Client: What is the target, and how does the starting design sit on it?

Consultant: The target is a PAAR domain-containing protein from an unclassified Variovorax, possibly just one domain of it: MHDLPPAERESQLSSGGSGLPVIRVGDKTTHGGFVIEGIDDFKIDGVPVSGVGHKVVCPRCFGVHQIAEGSARTVVHGIPIATESMKTTCGALLIASQKRFCLDPSTILTSRTGQAA

The starting binder is a nanobody: QVKLEESGGGLVQAGRSLRLSCAASEHLSSAIMLGWFRQAPGKERESVAVITTRFDSISYADSVKGRFTISRDNAKKTLYLQMNSLKPEDTAVYYCAALFLEPREYISWGQGTQVTVSS

Numbering runs sequentially along each chain, not by an antibody scheme. All structures and outcomes here are model predictions, untested by experiment.

The binder's Met33, Phe37, Ala97, Ile107 and Trp109 surround the target's Phe62. In CDR2, Val50 rests against target Pro59 and Thr52 against target Phe34. In CDR3, Leu99 and Glu105 meet target Val64.

Client: True or false: Val50Glu weakens binding.

Consultant: True, predicted binding is far weaker. Val50 sits against target Pro59, whereas the glutamate variant finds no reliable placement. Burying a charge beside that nonpolar ring is probably costly.

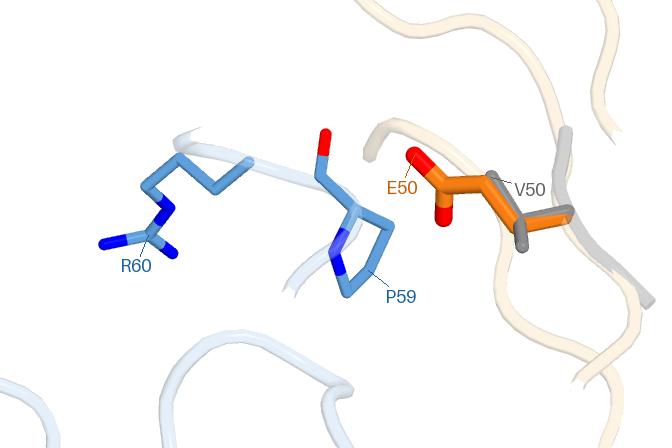
Val50Glu overlaid on the earlier pose near target Pro59 and Arg60, with the old side chain gray, the new one orange and target residues blue. Throughout, dashed lines are the polar contacts of just the one model drawn; the description keeps to bonds found in a majority of the models.

Client: Your verdict on Phe55Leu in CDR2: a help, a hindrance or neither?

Consultant: Neither, by prediction. Phenylalanine only grazes target Gly26, while leucine leans on target Phe34. One hydrophobic side chain seems to substitute for another here.

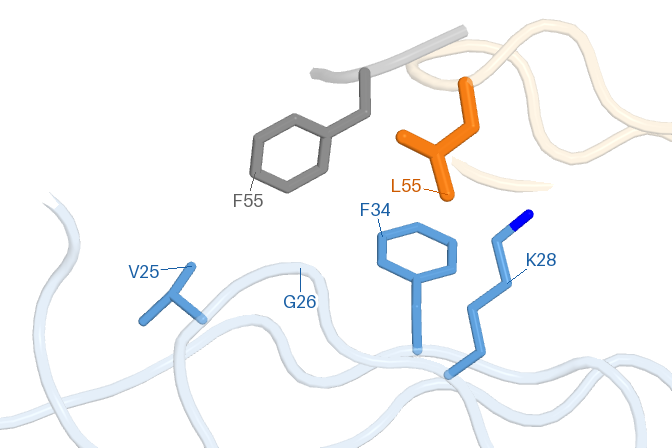
Phe55Leu with target Gly26 and Phe34.

Client: Would you expect Ser57Phe, also in CDR2, to help the binder engage?

Consultant: No, modelled engagement is about the same. Serine has no lasting contact, and the ring reaches target His31, Gly32 and Pro59, so extra contact need not bring a gain.

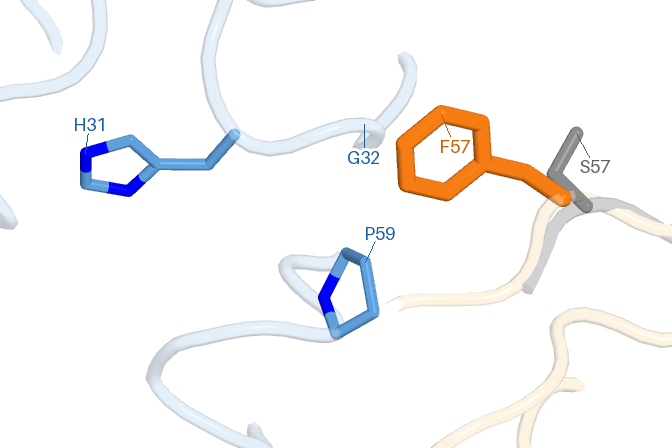
Ser57Phe with target His31, Gly32 and Pro59, the old binder overlaid on the new pose.

Client: Does Val50Leu give stronger binding than the incumbent, our best design so far?

Consultant: No, predicted binding weakens. Leucine keeps target Pro59 and adds Phe62, while binder Leu101 gains target Val64. Those contacts don't explain the loss, though the site may favor valine's compact shape.

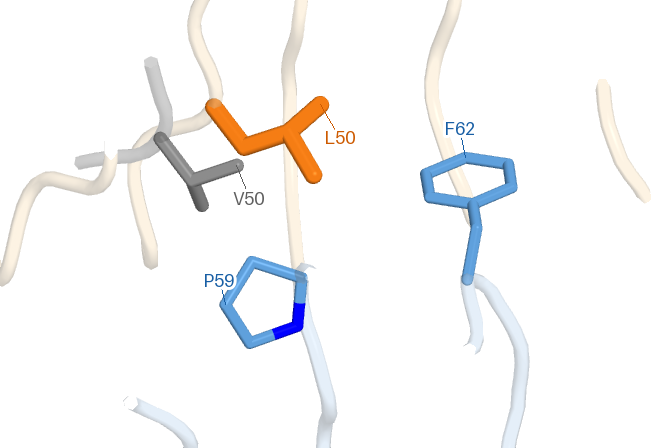
Val50Leu with target Pro59 and Phe62.

Client: Does the variant with Phe55Ser and Ser57Phe bind less well than the incumbent?

Consultant: Yes, less well in the model. Ser55 loses the light touch on target Gly26, and Phe57 lies against target Gly32 and Phe34. Since Ser57Phe alone is neutral, removing the binder's Phe55 probably hurts in this combination.

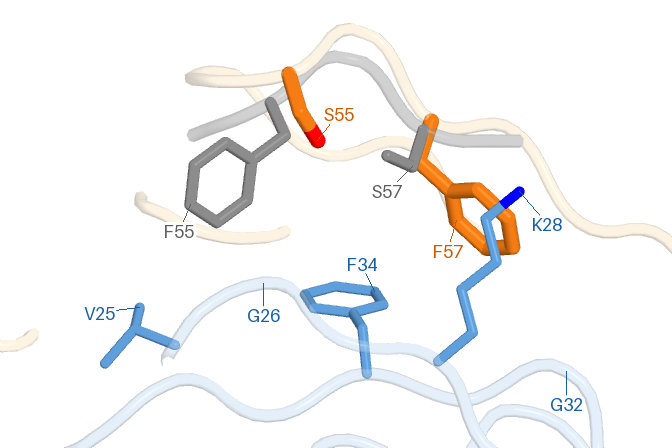
Phe55Ser and Ser57Phe with target Gly26, Gly32 and Phe34.

Client: Do Phe55Ser and Glu105Asp together leave affinity intact?

Consultant: Predicted affinity actually increases, making this the incumbent. Ser55 again has no lasting contact. The shorter Asp105 keeps target Val64 and forms a salt bridge with target Lys55, while binder Leu101 gains target Ile36. The charge pair may help, but neither mutation is tried alone.

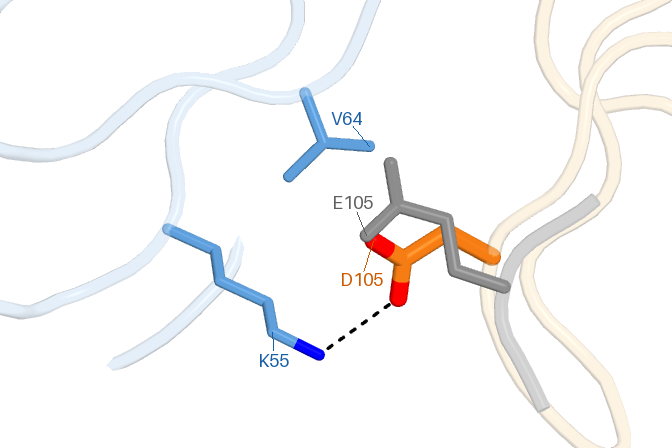
Glu105Asp with target Lys55 and Val64.

Client: True or false: Thr52Ile weakens binding.

Consultant: False, predicted binding strengthens, and the mutation is carried forward. Both residues lie against target Phe34. Isoleucine keeps threonine's branched shape but replaces the hydroxyl with hydrocarbon, which likely suits an aromatic neighbor.

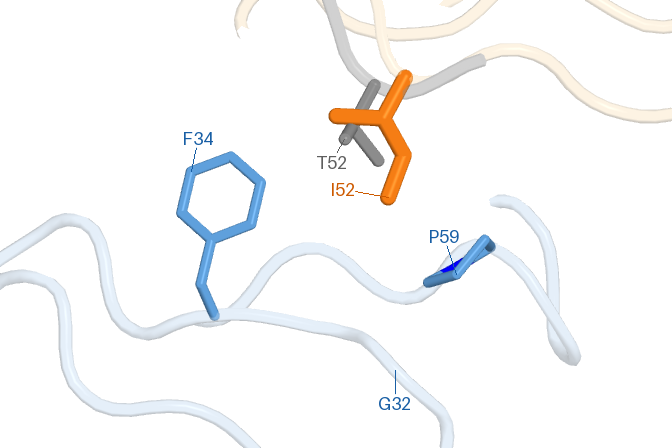
Thr52Ile with target Gly32, Phe34 and Pro59.

Client: Is Leu99Ile a help, a hindrance or neither?

Consultant: A predicted hindrance. Leucine spans target Phe62, Gly63 and Val64. Isoleucine loses Val64, although binder Trp109 picks up target Phe62. Branching closer to the backbone apparently fits this stretch less well.

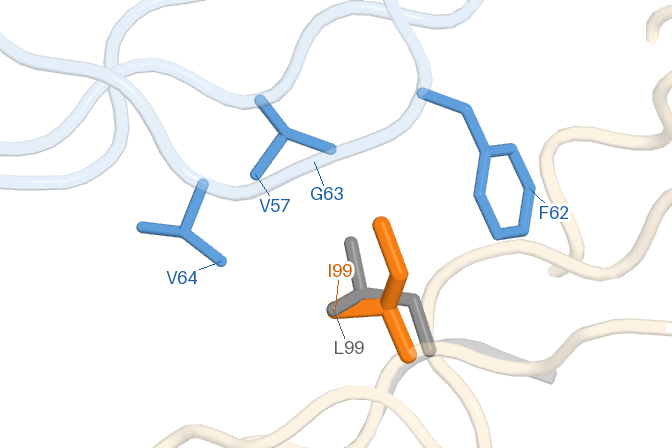
Leu99Ile with target Phe62, Gly63 and Val64.

Client: Should Ile32Val with Met33Glu, both in CDR1, help engagement?

Consultant: No, they are expected to hinder it greatly. Val32 gives up isoleucine's contacts with target Phe34 and Val57. Glu33 keeps target Phe62 and hydrogen-bonds to the backbone of target Cys58 and Gly63, but loses methionine's packing against Cys58 and Pro59. Binder Ser59 gains that proline. The new bonds may not repay burying a charge, though both mutations could contribute.

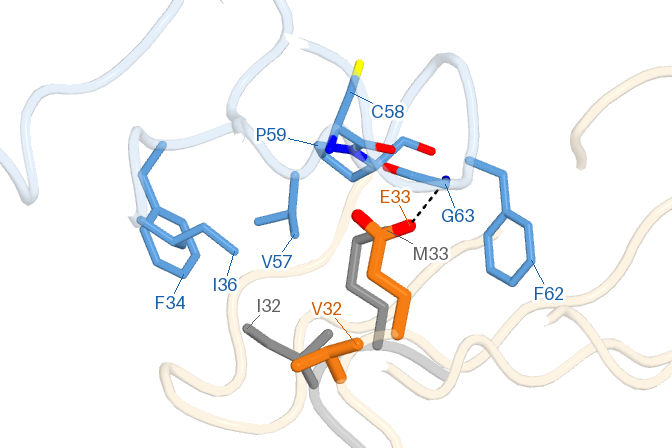
Ile32Val and Met33Glu with target Phe34, Val57, Cys58, Pro59, Phe62 and Gly63.

Client: Does Leu99Tyr bring stronger binding than the incumbent?

Consultant: No, computed binding weakens. Tyrosine still covers target Phe62, Gly63 and Val64, and binder Met33 and Leu101 gain contacts. However, binder Asp105 loses both its salt bridge and target Val64, suggesting that the larger ring disturbs the surrounding loop.

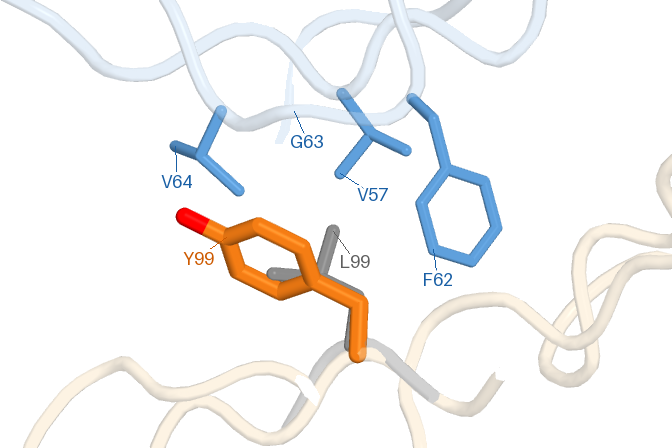
Leu99Tyr with target Phe62, Gly63 and Val64.

Client: Does the variant with Ala98Asp and Leu99Ser bind less well?

Consultant: Yes, far less well by prediction. Asp98 loses alanine's faint contact with target Phe62, and Ser99 merely brushes target Ile36, Val57 and Val64. The binder repositions, bringing its Leu101 against target Lys55. Lost hydrophobic bulk and added charge could both be responsible.

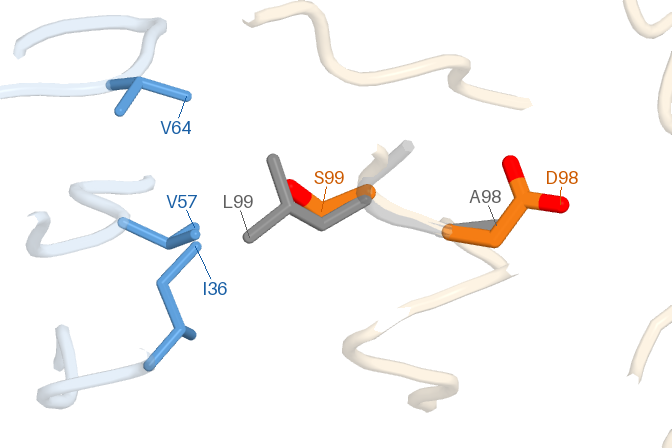
Ala98Asp and Leu99Ser with target Ile36, Val57 and Val64, the old binder overlaid on the new pose.

Client: Does the reversion Ser55Phe leave affinity intact?

Consultant: Modelled affinity actually rises, and this variant becomes the incumbent. Where serine has no lasting contact, the ring now nestles against target Gly26, Phe34 and Ile36. Binder Met33 also gains target Gly63, and binder Ser57 gains target Phe34. Phenylalanine seems better seated than at the start, perhaps because of the nearby Ile52.

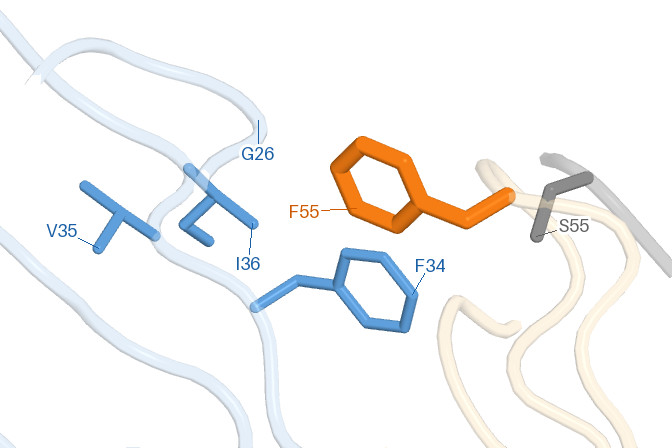
Ser55Phe with target Gly26, Phe34 and Ile36, the old binder overlaid on the new pose.

Client: True or false: Ile32Val alone weakens binding.

Consultant: False, predicted binding barely shifts. Isoleucine meets target Ile36 and Val57, while valine only skims Val57. These contacts seem dispensable, which casts suspicion on Met33Glu in the earlier pair, although the background differs.

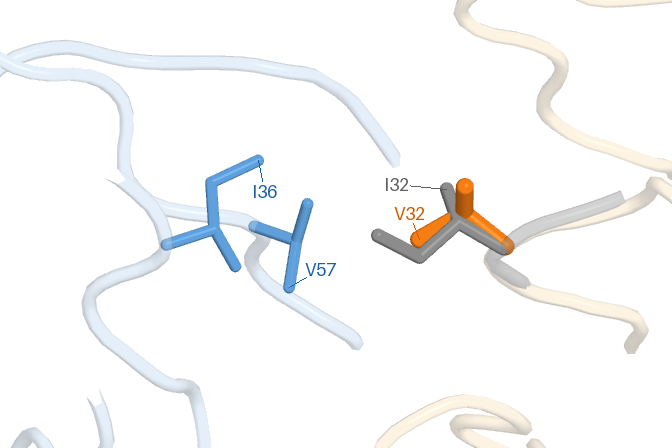
Ile32Val with target Ile36 and Val57.

Client: What is your verdict on Ala31Val, Leu101Ile and Asp105Glu together?

Consultant: A predicted help, and all three are kept. Position 31 in CDR1 stays clear of the target. Position 101 moves from target Ile36 to Val64, and Glu105 keeps Val64 but gives up the salt bridge to target Lys55. Binder Ile32 also loses target Val57. No single mutation can take the credit, but the salt bridge appears optional.

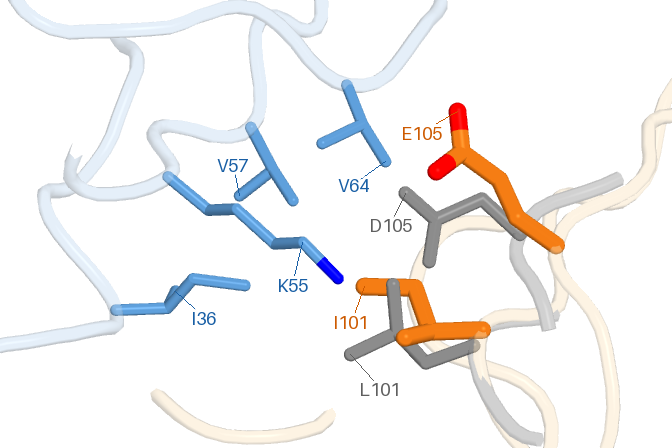
Leu101Ile and Asp105Glu with target Ile36, Lys55 and Val64.

Client: Would you expect Leu34Met with Thr53Asp to help?

Consultant: No, engagement looks unaffected in the model. Either residue at binder position 34, in CDR1, hardly reaches target Phe62, and position 53, in CDR2, stays off the target. Binder Met33 loses target Gly63 and Trp109 loses target Phe62, without evident net cost.

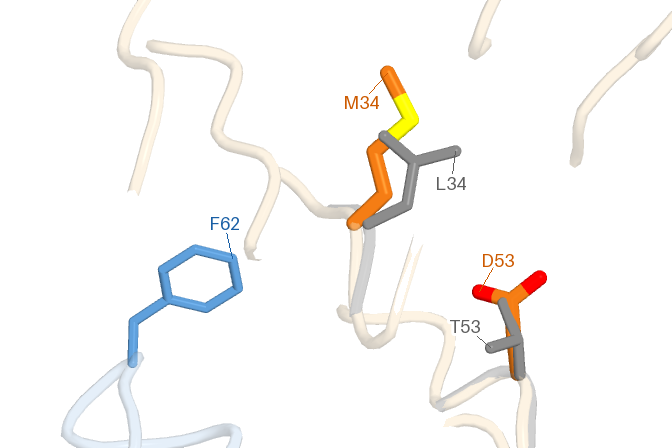
Leu34Met and Thr53Asp with target Phe62.

Client: Do Asp56Ser and Ile101Leu strengthen binding?

Consultant: No, computed binding roughly matches the incumbent's. Position 56 in CDR2 has no lasting contact either way. Leu101 trades isoleucine's packing on target Val64 for glancing contacts with Ile36 and Val64, so that packing seems inessential.

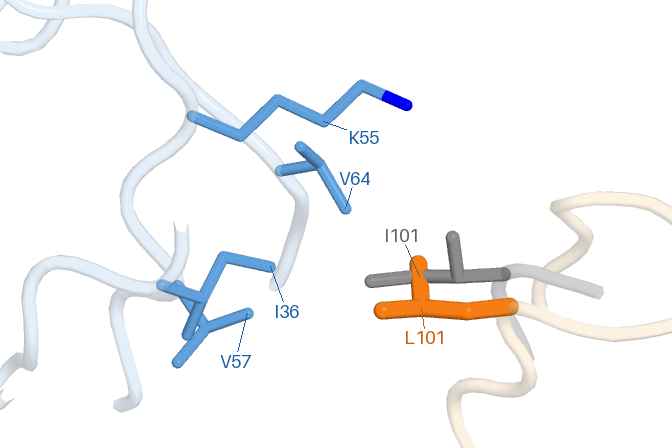
Ile101Leu with target Ile36 and Val64.

Client: Does the variant with only Leu34Met bind less well?

Consultant: Yes, less well by prediction. Methionine, like leucine, just brushes target Phe62, but binder Trp109 loses that ring. The effect may be indirect, through the nanobody's core. Yet the neutral pairing with Thr53Asp loses the same contact, so contacts don't explain the difference.

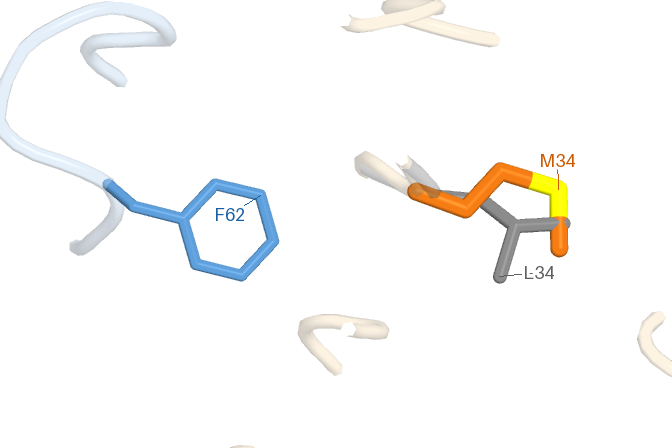
Leu34Met with target Phe62.

Client: Do Val50Pro, Arg54Val and Ile101Val leave affinity intact?

Consultant: No, predicted affinity drops sharply. Pro50 keeps target Pro59 but loses Phe62. Arg54, in CDR2, touches target Ile36 and hydrogen-bonds to its backbone, whereas Val54 lies against target Phe34 instead. Val101 moves from target Val64 to Ile36. Binder Phe55 leaves target Gly26 and Ile36 for Lys28, among other shifts. Proline may distort its strand, and the lost hydrogen bond may matter, but the causes can't be separated.

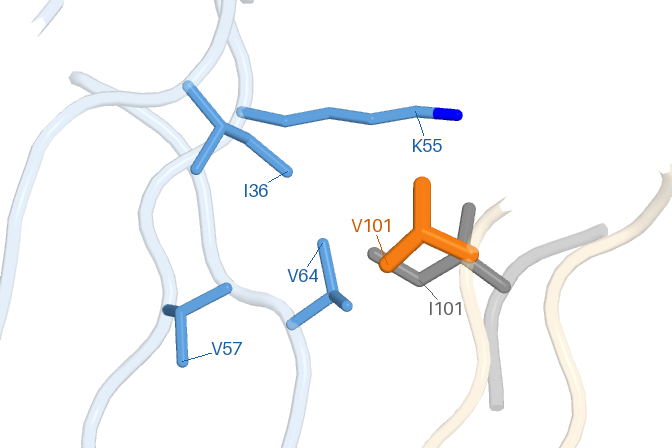
Ile101Val with target Ile36 and Val64.

Client: True or false: Thr53Asp with Ile101Leu weakens binding.

Consultant: False, modelled binding hardly changes. Position 53 remains off the target, and Leu101 again grazes target Ile36 and Val64 where isoleucine rests on Val64. Either hydrophobic residue seems acceptable there.

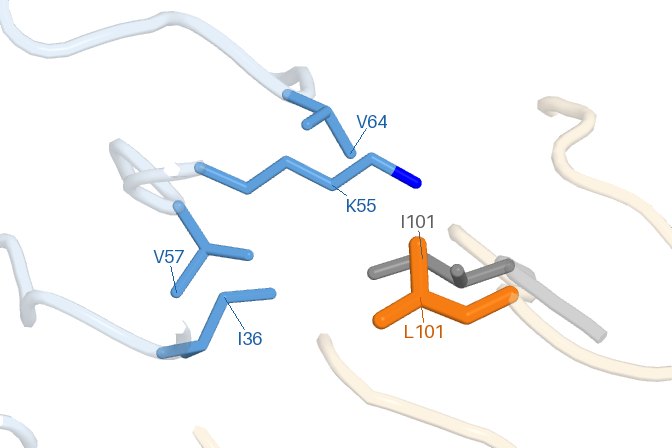
Ile101Leu with target Ile36, Lys55, Val57 and Val64.

Client: Which design is best overall?

Consultant: The incumbent, which carries Ala31Val, Thr52Ile and Leu101Ile, with positions 55 and 105 back at their starting residues. It has a confidently modelled interface and is predicted to bind far better than the start.

Its sequence is: QVKLEESGGGLVQAGRSLRLSCAASEHLSSVIMLGWFRQAPGKERESVAVIITRFDSISYADSVKGRFTISRDNAKKTLYLQMNSLKPEDTAVYYCAALFIEPREYISWGQGTQVTVSS

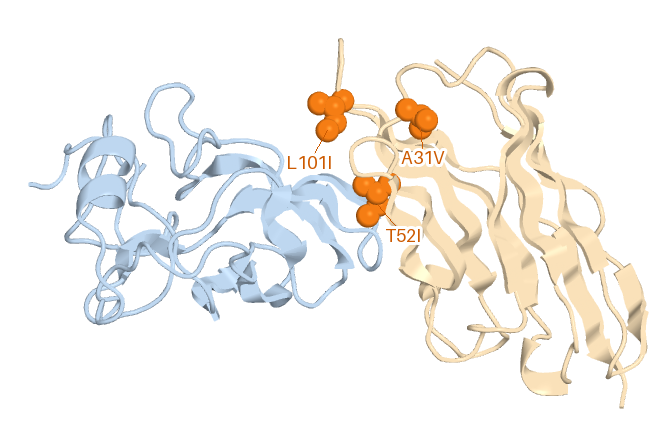
The final complex, with the target pale blue, the binder pale orange and side chains that differ from the start shown as orange spheres.

Client: What does this target want from a binder?

Consultant: The predictions favor a closely fitted, mostly hydrophobic surface. Target Phe62 is enclosed by the binder's Met33, Phe37, Val50, Ala97, Leu99, Ile107 and Trp109. Within that group, they favor compact valine at 50, against target Pro59, and leucine at 99, reaching target Val64.

Beside target Phe34, they favor isoleucine over threonine at binder position 52 and a large hydrophobic side chain at 55. Binder Ser47 and Arg54 add hydrogen bonds to the backbone of target Pro59 and Ile36, respectively, though their individual worth is unknown. Binder positions 32, 53, 56, 57 and 101 appear more forgiving.

The predictions argue against a charge at binder position 50 and probably at 33, against reshaping Leu99, and against methionine alone at 34. An added contact or salt bridge counts for less, in these models, than the fit of the whole surface.